Mutating a minibinder against an Aspergillaceae AB hydrolase-1 domain-containing protein

The target was an AB hydrolase-1 domain-containing protein from Aspergillaceae, with this sequence: MSNPTFVFSLGAWITPEVYDSTRAHLDTLGYPSECPAHPSTGAEPPSKELSDDVTSLRDVLVKLADEGRELVVVAHSYGGVVASCAVDGLSKQARERESKLGGVIKVIYLAAFALDKGQSLLGMLGGNFLPWMKVEGDYVLADGAGNVGWQDLSFERQEKWNSLTQHACRAPFSGETTYEPWNDIPCAYIVCEQDNALPPPFQELFASKMGGPEVTYRLPSSHSPFLSMPSRLANTLQQAVKA

The starting design was a 67-residue minibinder: GAEELKKILEELKKERRKVTQIFKELADKLKSGSDEWWDLYFSWVDVIVGYLKAIEELEKKIEELEK

Backbone model:
């Protein structure tokens, strides 16, 4: 049996290269991976909606599943909302009932929002953006990205990754979640213990939906272990898949 | 009964929004990224998570009563 393919669902403001080192480590462990960009990231005009990101990720998942692949979706931050919606009906078990090959065998939430059906990211938070999310019309910028997103990097590396962030569109933050994968698909949660962007109390609440300590993993990282400890993240992903 | 719990649930959601607005107003008076700003932010996180847990518990109880 071949190893599953990891498919990454990105957080807001970041692009696929943030996972280059993690994906290189997964390759050495024998795991193929894909990391599609979200249509809403850096969009001009900033008019993309949650459904655009969901459709984009879903199209990748369907294509890979139709090739007969077993898929593990790794969702980061905002990407949790995208991934939760995108995997609906795409589990390997559901596809087998339709005489199809392949499908999603696990969803791993990395410091990610895991919302109940009908909730939006903003609605969960009481209708207000987080303090470090700066809204300018339909643009949402990450204010102080180095301090909230990757404070565990050297100053020089923080400046590099700060300069590579792109704006988010406003509308996706109000998009409603349409599916709860943890009711139908094996899920795991990776808690980032020094996370300033989505502090650990939020992550513990989300992790509690998935089955408790036996599916909860921990990294002593900021919001962005793919930058600060990519080898350790890759090993943790392998552990979650084999569990 | 379930109708009374639904009223309480809606009040908790409204209070959650008010607390977040108060936090934003107070945070605006502080230097962004200062120790005081982070202390306020993490305090707000603990409060919001408390609301989210209470809301989840009420939703489960309402669901149970309507079985």
């Amino acid at each position: 049996m071949s190893n599953p393919t990891f498919v990454f669902s990105l957080g807001a403001w970041i692009t696929p290269e943030v996972y280059d080192s993690t994906r290189a480590h997964l390759d050495t462990l024998g795991y193929p991976s894909e990391c599609p960009a979200h249509p809403s990231t850096g969009a001009e005009p900033p008019s993309k909606e949650l459904s655009d990101d969901v459709t984009s990720l879903r199209d990748v998942l369907v294509k890979l599943a139709d090739e007969g692949r077993e898929l593990v979706v790794v969702a980061h931050s905002y990407g949790g909302v995208v991934a939760s919606c995108a995997v609906d009906g795409l589990s390997k078990q559901a596809r087998e009932r339709e005489s199809k090959l392949g499908g999603v065998i696990k969803v791993i939430y990395l410091a990610a929002f895991a919302l109940d059906k009908g909730q939006s990211l903003l609605g969960m938070l009481g209708g207000n953006f987080l303090p470090w999310m700066k809204v300018e019309g339909d643009y949402v910028l990450a204010d102080g990205a180095g301090n909230v997103g990757w404070q565990d990097l050297s100053f020089e590396r923080q400046e590099k990754w700060n300069s590579l962030t792109q704006h988010a569109c406003r509308a996706p933050f109000s998009g409603e979640t349409t599916y709860e994968p943890w009711n139908d698909i094996p899920c795991a949660y990776i808690v980032c213990e020094q996370d300033n962007a989505l502090p650990p109390p939020f992550q513990e609440l989300f992790a509690s939906k998935m089955g408790g300590p036996e599916v909860t993993y921990r990294l002593p990282s900021s919001h962005s272990p793919f930058l600060s400890m990519p080898s350790r993240l890759a090993n943790t992903l392998q552990q979650a898949v084999k569990a | 009964g379930a109708e009374e719990l639904k009223k309480i649930l809606e009040e908790l959601k409204k209070e959650r929004r008010k607390v977040t607005q108060i936090f934003k107003e107070l945070a605006d008076k502080l230097k962004s990224g200062s120790d005081e700003w982070w202390d306020l932010y993490f305090s707000w996180v603990d409060v919001i998570v408390g609301y989210l847990k209470a809301i989840e518990e009420l939703e489960k109880k309402i669901e149970e009563l309507e079985k």

The target site combined a nonpolar helical patch (M124, P201, F202, L205) with loops bearing G126, N128, P131, W132 and P199. Binder helix 1 ran alongside target residues 123 to 131, while helix 2 lay across the prolines and the helical patch. Nothing was measured experimentally; all structures and binding effects were computational predictions.

Trial 1. Taken as a whole, the Q21T, V49W, K53Y variant was predicted to bind far less tightly than the starting design. V49 had rested against target P201 and F202, while Q21 and K53 only grazed the target. The variant could not be placed reliably. Tryptophan may have overfilled the valine's space, but no mutation was isolated, and the start remained the current lead.

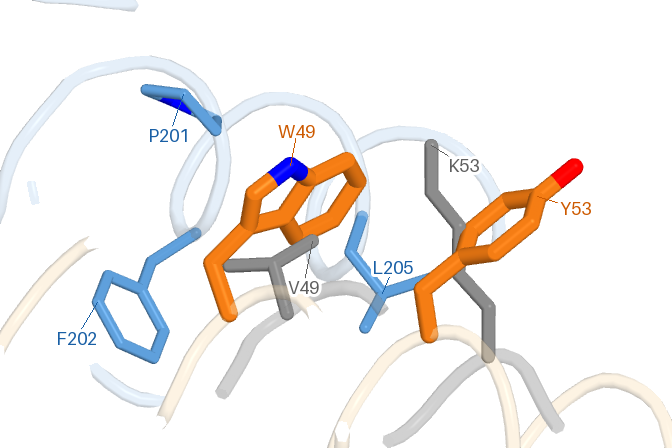
V49W and K53Y near target P201, F202 and L205, with old side chains gray, new ones orange and target residues blue. Only one of the repeated predictions is pictured each time, with dashes for its possible hydrogen bonds; some don't hold up in repeat predictions, and the text doesn't count them.

Trial 2. In silico, Q21D, W38Q and V45I sharply lowered affinity and were dropped. D21 gained a hydrogen bond to target N128, but Q38 gave up the tryptophan's packing on target N147 and N196, and I45 lost target P201. The lost packing probably outweighed the new bond.

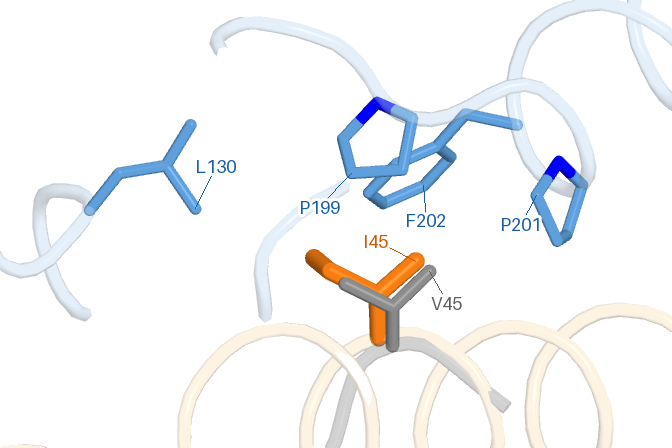
V45I beside target L130, P199, P201 and F202.

Trial 3. K24L and F42A, within the binding region, had a roughly neutral influence on predicted binding and were not kept. L24 added contact with target P131, and binder W44 reached target L125, while A42 lost target P199. Either the changes offset each other or F42 contributed little.

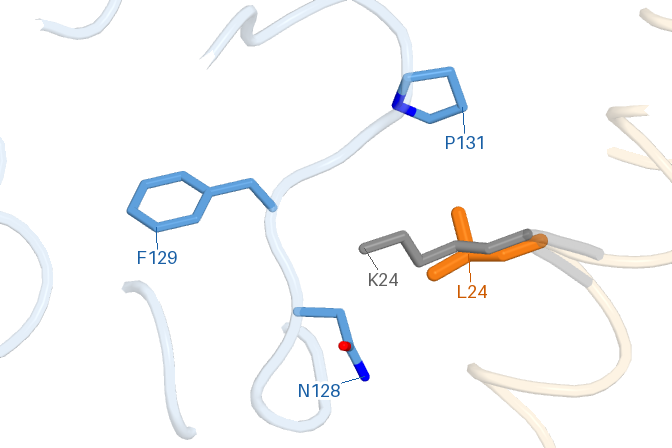
K24L beside target N128, F129 and P131.

Trial 4. With R17N and T20Q in place, modelled binding stayed about level, leaving the current lead unchanged. Q20 kept the hydrogen bond to the target L125 backbone but no longer touched N128. N17 only brushed target G126, and binder R16 lost its bond to target G123. These contacts appeared dispensable.

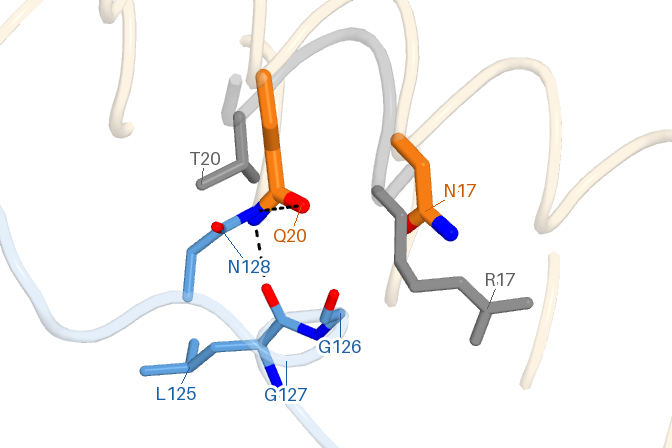
T20Q and R17N near target L125, G126, G127 and N128.

Trial 5. Compared with the current lead, the binder carrying R17Q showed essentially no change in predicted affinity and was set aside. Glutamine lay against target G126 as arginine had, suggesting that the charge was unnecessary.

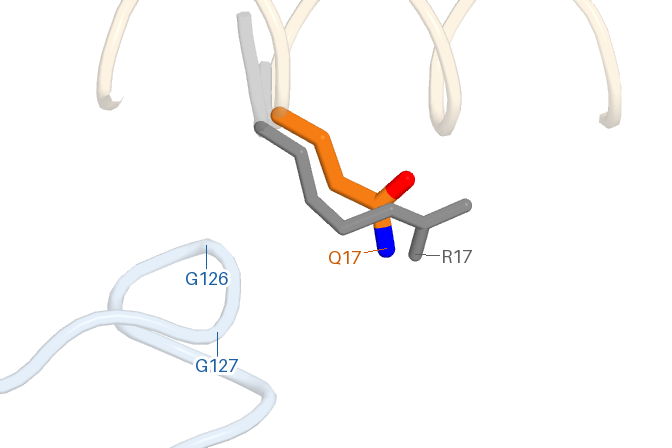
R17Q beside target G126 and G127.

Trial 6. The T20N, K24H, V45Y variant was expected to bind far less tightly than the current lead and was discarded. No dependable binding arrangement emerged. V45 had nestled among target P199, P201 and F202, where tyrosine plausibly lacked room, although the helix 1 mutations near target N128 could also have contributed.

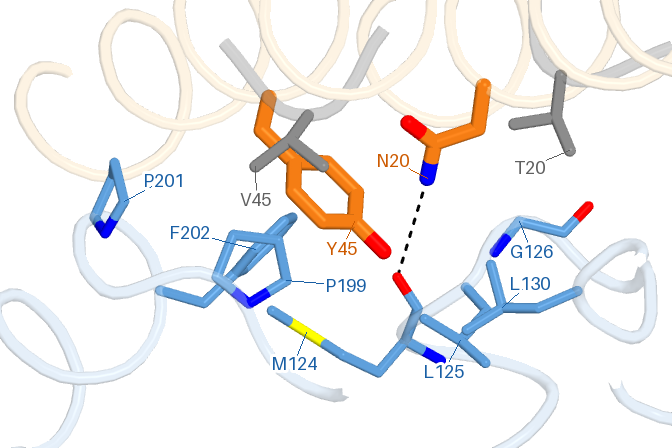
V45Y and T20N with target L125, G126, P199, P201 and F202.

Trial 7. In silico, A27F raised affinity, and this variant became the current lead. Alanine had made no lasting contact from helix 1, whereas phenylalanine reached target P131. Aromatic rings pack well against proline, which likely explained the gain even though binder R16 lost its bond to target G123.

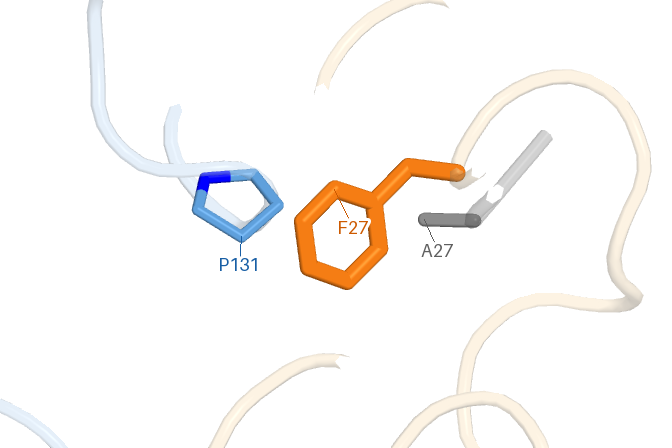
A27F beside target P131.

Trial 8. T20I and Y41L at the interface strongly disfavored predicted binding and were rejected. Y41 had packed against target P131, W132 and P199 while hydrogen bonding to W132 and the backbone of N196 and A197. A leucine side chain cannot form those bonds, a likely reason the binder found no convincing position, though T20I was not tested separately.

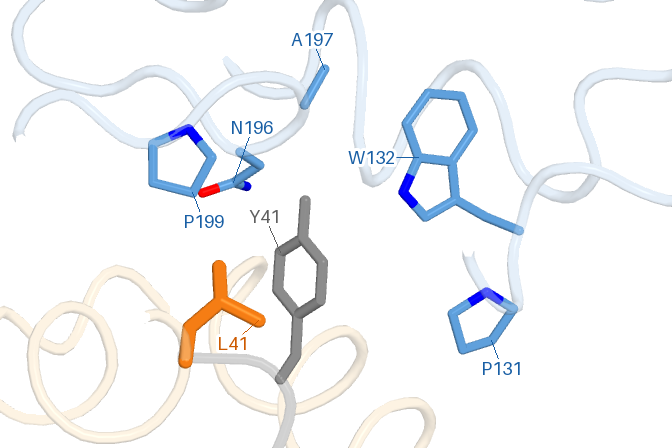
Y41L among target P131, W132, N196, A197 and P199.

Trial 9. With Q21K, S34G and E59K in place, computed binding stayed about level, and none was retained. E59K removed a negative charge near target D116, but the lysine made only glancing contact. Position 21 still skimmed target N128, and binder loop position 34 remained unengaged.

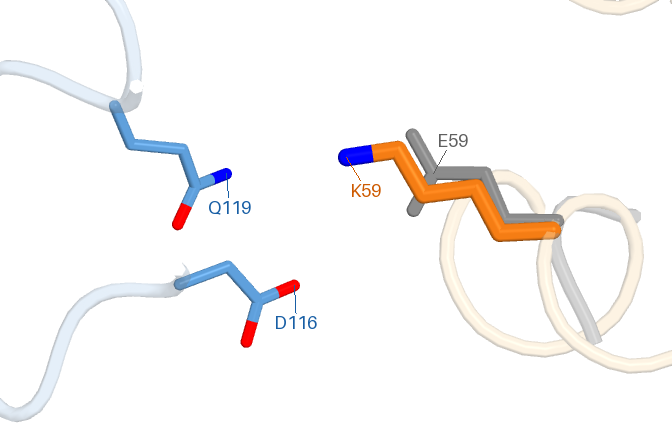
E59K near target D116 and Q119.

Trial 10. Relative to the current lead, the binder carrying R17L and Y41Q showed a large loss of predicted affinity and was dropped. Q41 kept a hydrogen bond to the target N196 backbone but lost the tyrosine's other bonds and packing, and binder F42 left target P199. Added helix 1 contacts, including L17 against target G126, did not compensate. Together with trial 8, this pointed to a need for the tyrosine.

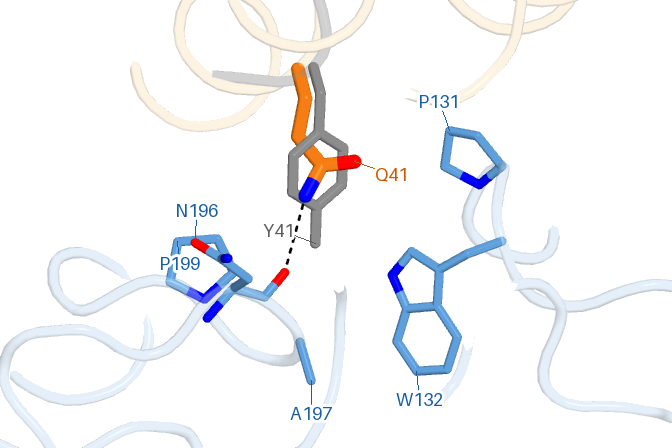
Y41Q among target P131, W132, N196, A197 and P199.

Trial 11. Taken alone, the T20V variant was predicted to bind about as tightly as the current lead, which stayed in place. Valine, similar in shape to threonine, kept contact with target N128 and added G126. The hydroxyl seemed unnecessary.

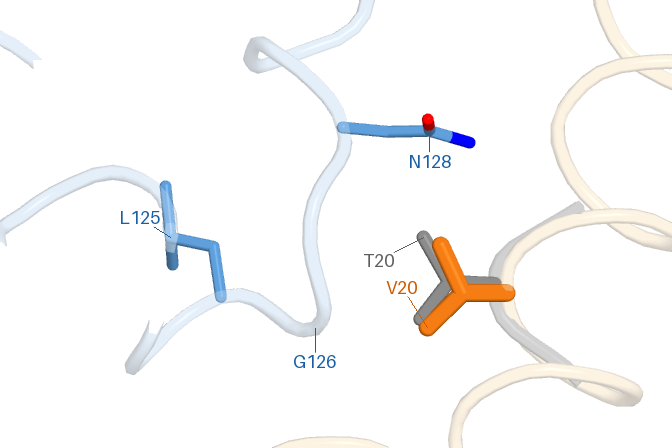
T20V beside target L125, G126 and N128.

Trial 12. In silico, V49F greatly lowered affinity and was rejected. Valine had fitted against target P201 and F202, but with phenylalanine the complex could not be modelled with confidence. This single mutation echoed V49W in trial 1 and suggested too little room for an aromatic ring.

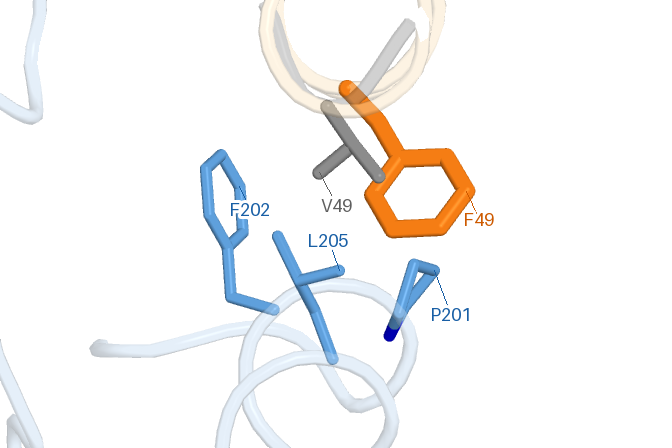
V49F near target P201, F202 and L205.

Trial 13. R16Q, S32K and K53E together disfavored predicted binding and were not kept. Q16 preserved the hydrogen bond to the target M124 backbone, K32 formed a salt bridge with target D143, and position 53 still grazed target L205. Binder W37 lost contact with target W132, but the contacts did not clearly explain the decline.

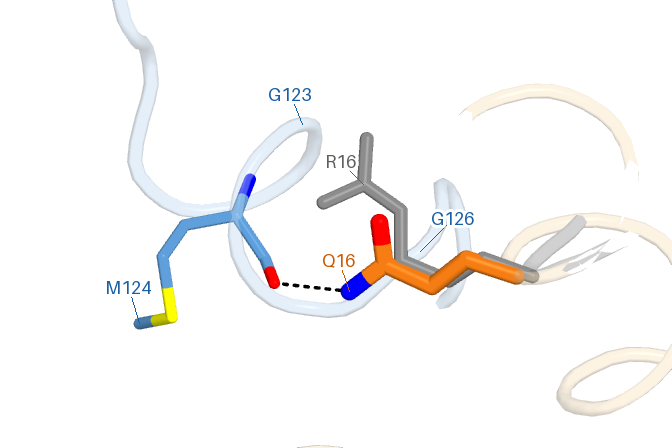
R16Q beside target G123, M124 and G126.

Trial 14. With Q21K and S32K in place, modelled binding stayed about level, so the current lead stood. Both lysines only brushed the target, while binder E56 gained a salt bridge with target K209. Binder W37 again lost target W132, suggesting that neither this loss nor S32K alone accounted for trial 13.

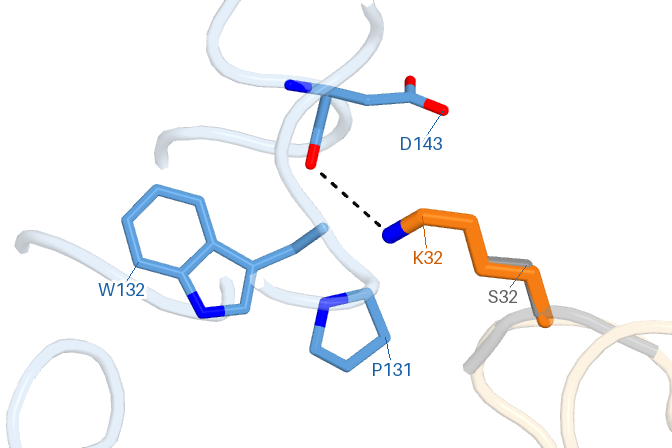
S32K near target P131, W132 and D143.

Trial 15. Compared with the current lead, the binder carrying S43E and E59K showed a gain in predicted affinity, and both mutations were carried forward. E43 had no stable target contact, while K59 removed the like-charge pairing with target D116. Binder R16 regained its bond to target G123, and binder T20 added target G126. Relieved repulsion may have helped, but the E59K combination in trial 9 had been neutral, so neither mutation could be credited alone.

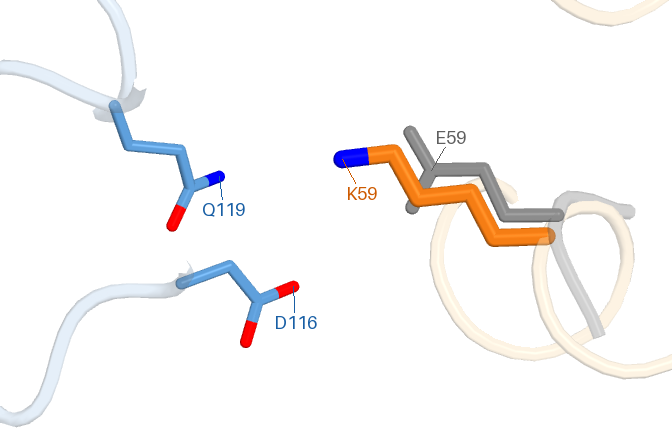
E59K beside target D116 and Q119.

Trial 16. The R16Q, T20V, E56M variant was predicted to bind more tightly than the current lead and replaced it. M56 packed against target L205 and K209, which glutamate had scarcely reached. Q16 kept the bond to the target M124 backbone but lost G123, and V20 gave up a bond to target L125 while retaining its packing. Methionine plausibly extended the nonpolar interface, although its effect was not isolated.

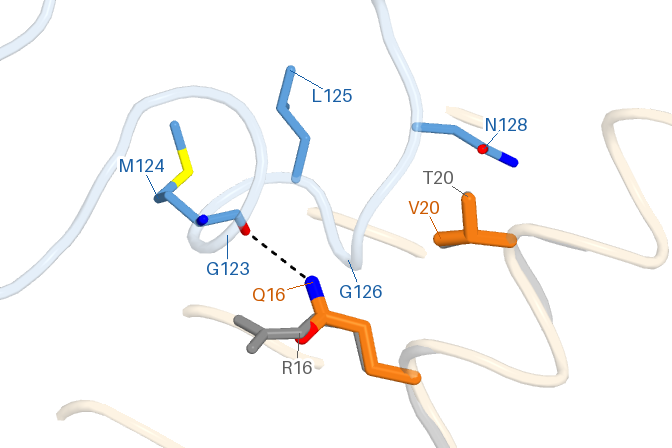
R16Q and T20V near target G123, M124, L125, G126 and N128.

The best design came from trial 16 and carried R16Q, T20V, A27F, S43E, E56M and E59K: GAEELKKILEELKKEQRKVVQIFKELFDKLKSGSDEWWDLYFEWVDVIVGYLKAIMELKKKIEELEK

It was predicted to bind far better than the start. In its confidently modelled interface, K59 formed a salt bridge with target D116, K53 lay against target L205, and S32 hydrogen bonded to target D143.

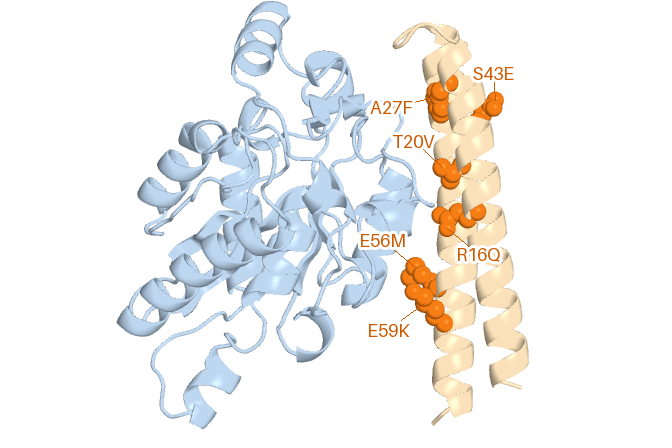
The whole final complex, with the target pale blue, the binder pale orange and side chains that differ from the start as orange spheres.

Overall, the predictions favored an interface carried by binder helix 2. Tyrosine at 41 supplied both ring packing and hydrogen bonds, flanked by tryptophans at 37, 38 and 44. Compact valines at 45 and 49 suited target P201 and F202, with I48, L52 and M56 continuing the nonpolar surface toward target L205. On helix 1, the predictions favored an aromatic residue at 27 against target P131, and accepted glutamine at 16, glutamine or asparagine at 17, and valine or glutamine at 20. Lysine at 59 complemented target D116, though its separate benefit was uncertain. The changes to avoid were an aromatic ring at 49 and, on evidence from combined mutations, replacing Y41 or W38 or enlarging V45. A new hydrogen bond or salt bridge at the rim did not reliably improve predicted binding.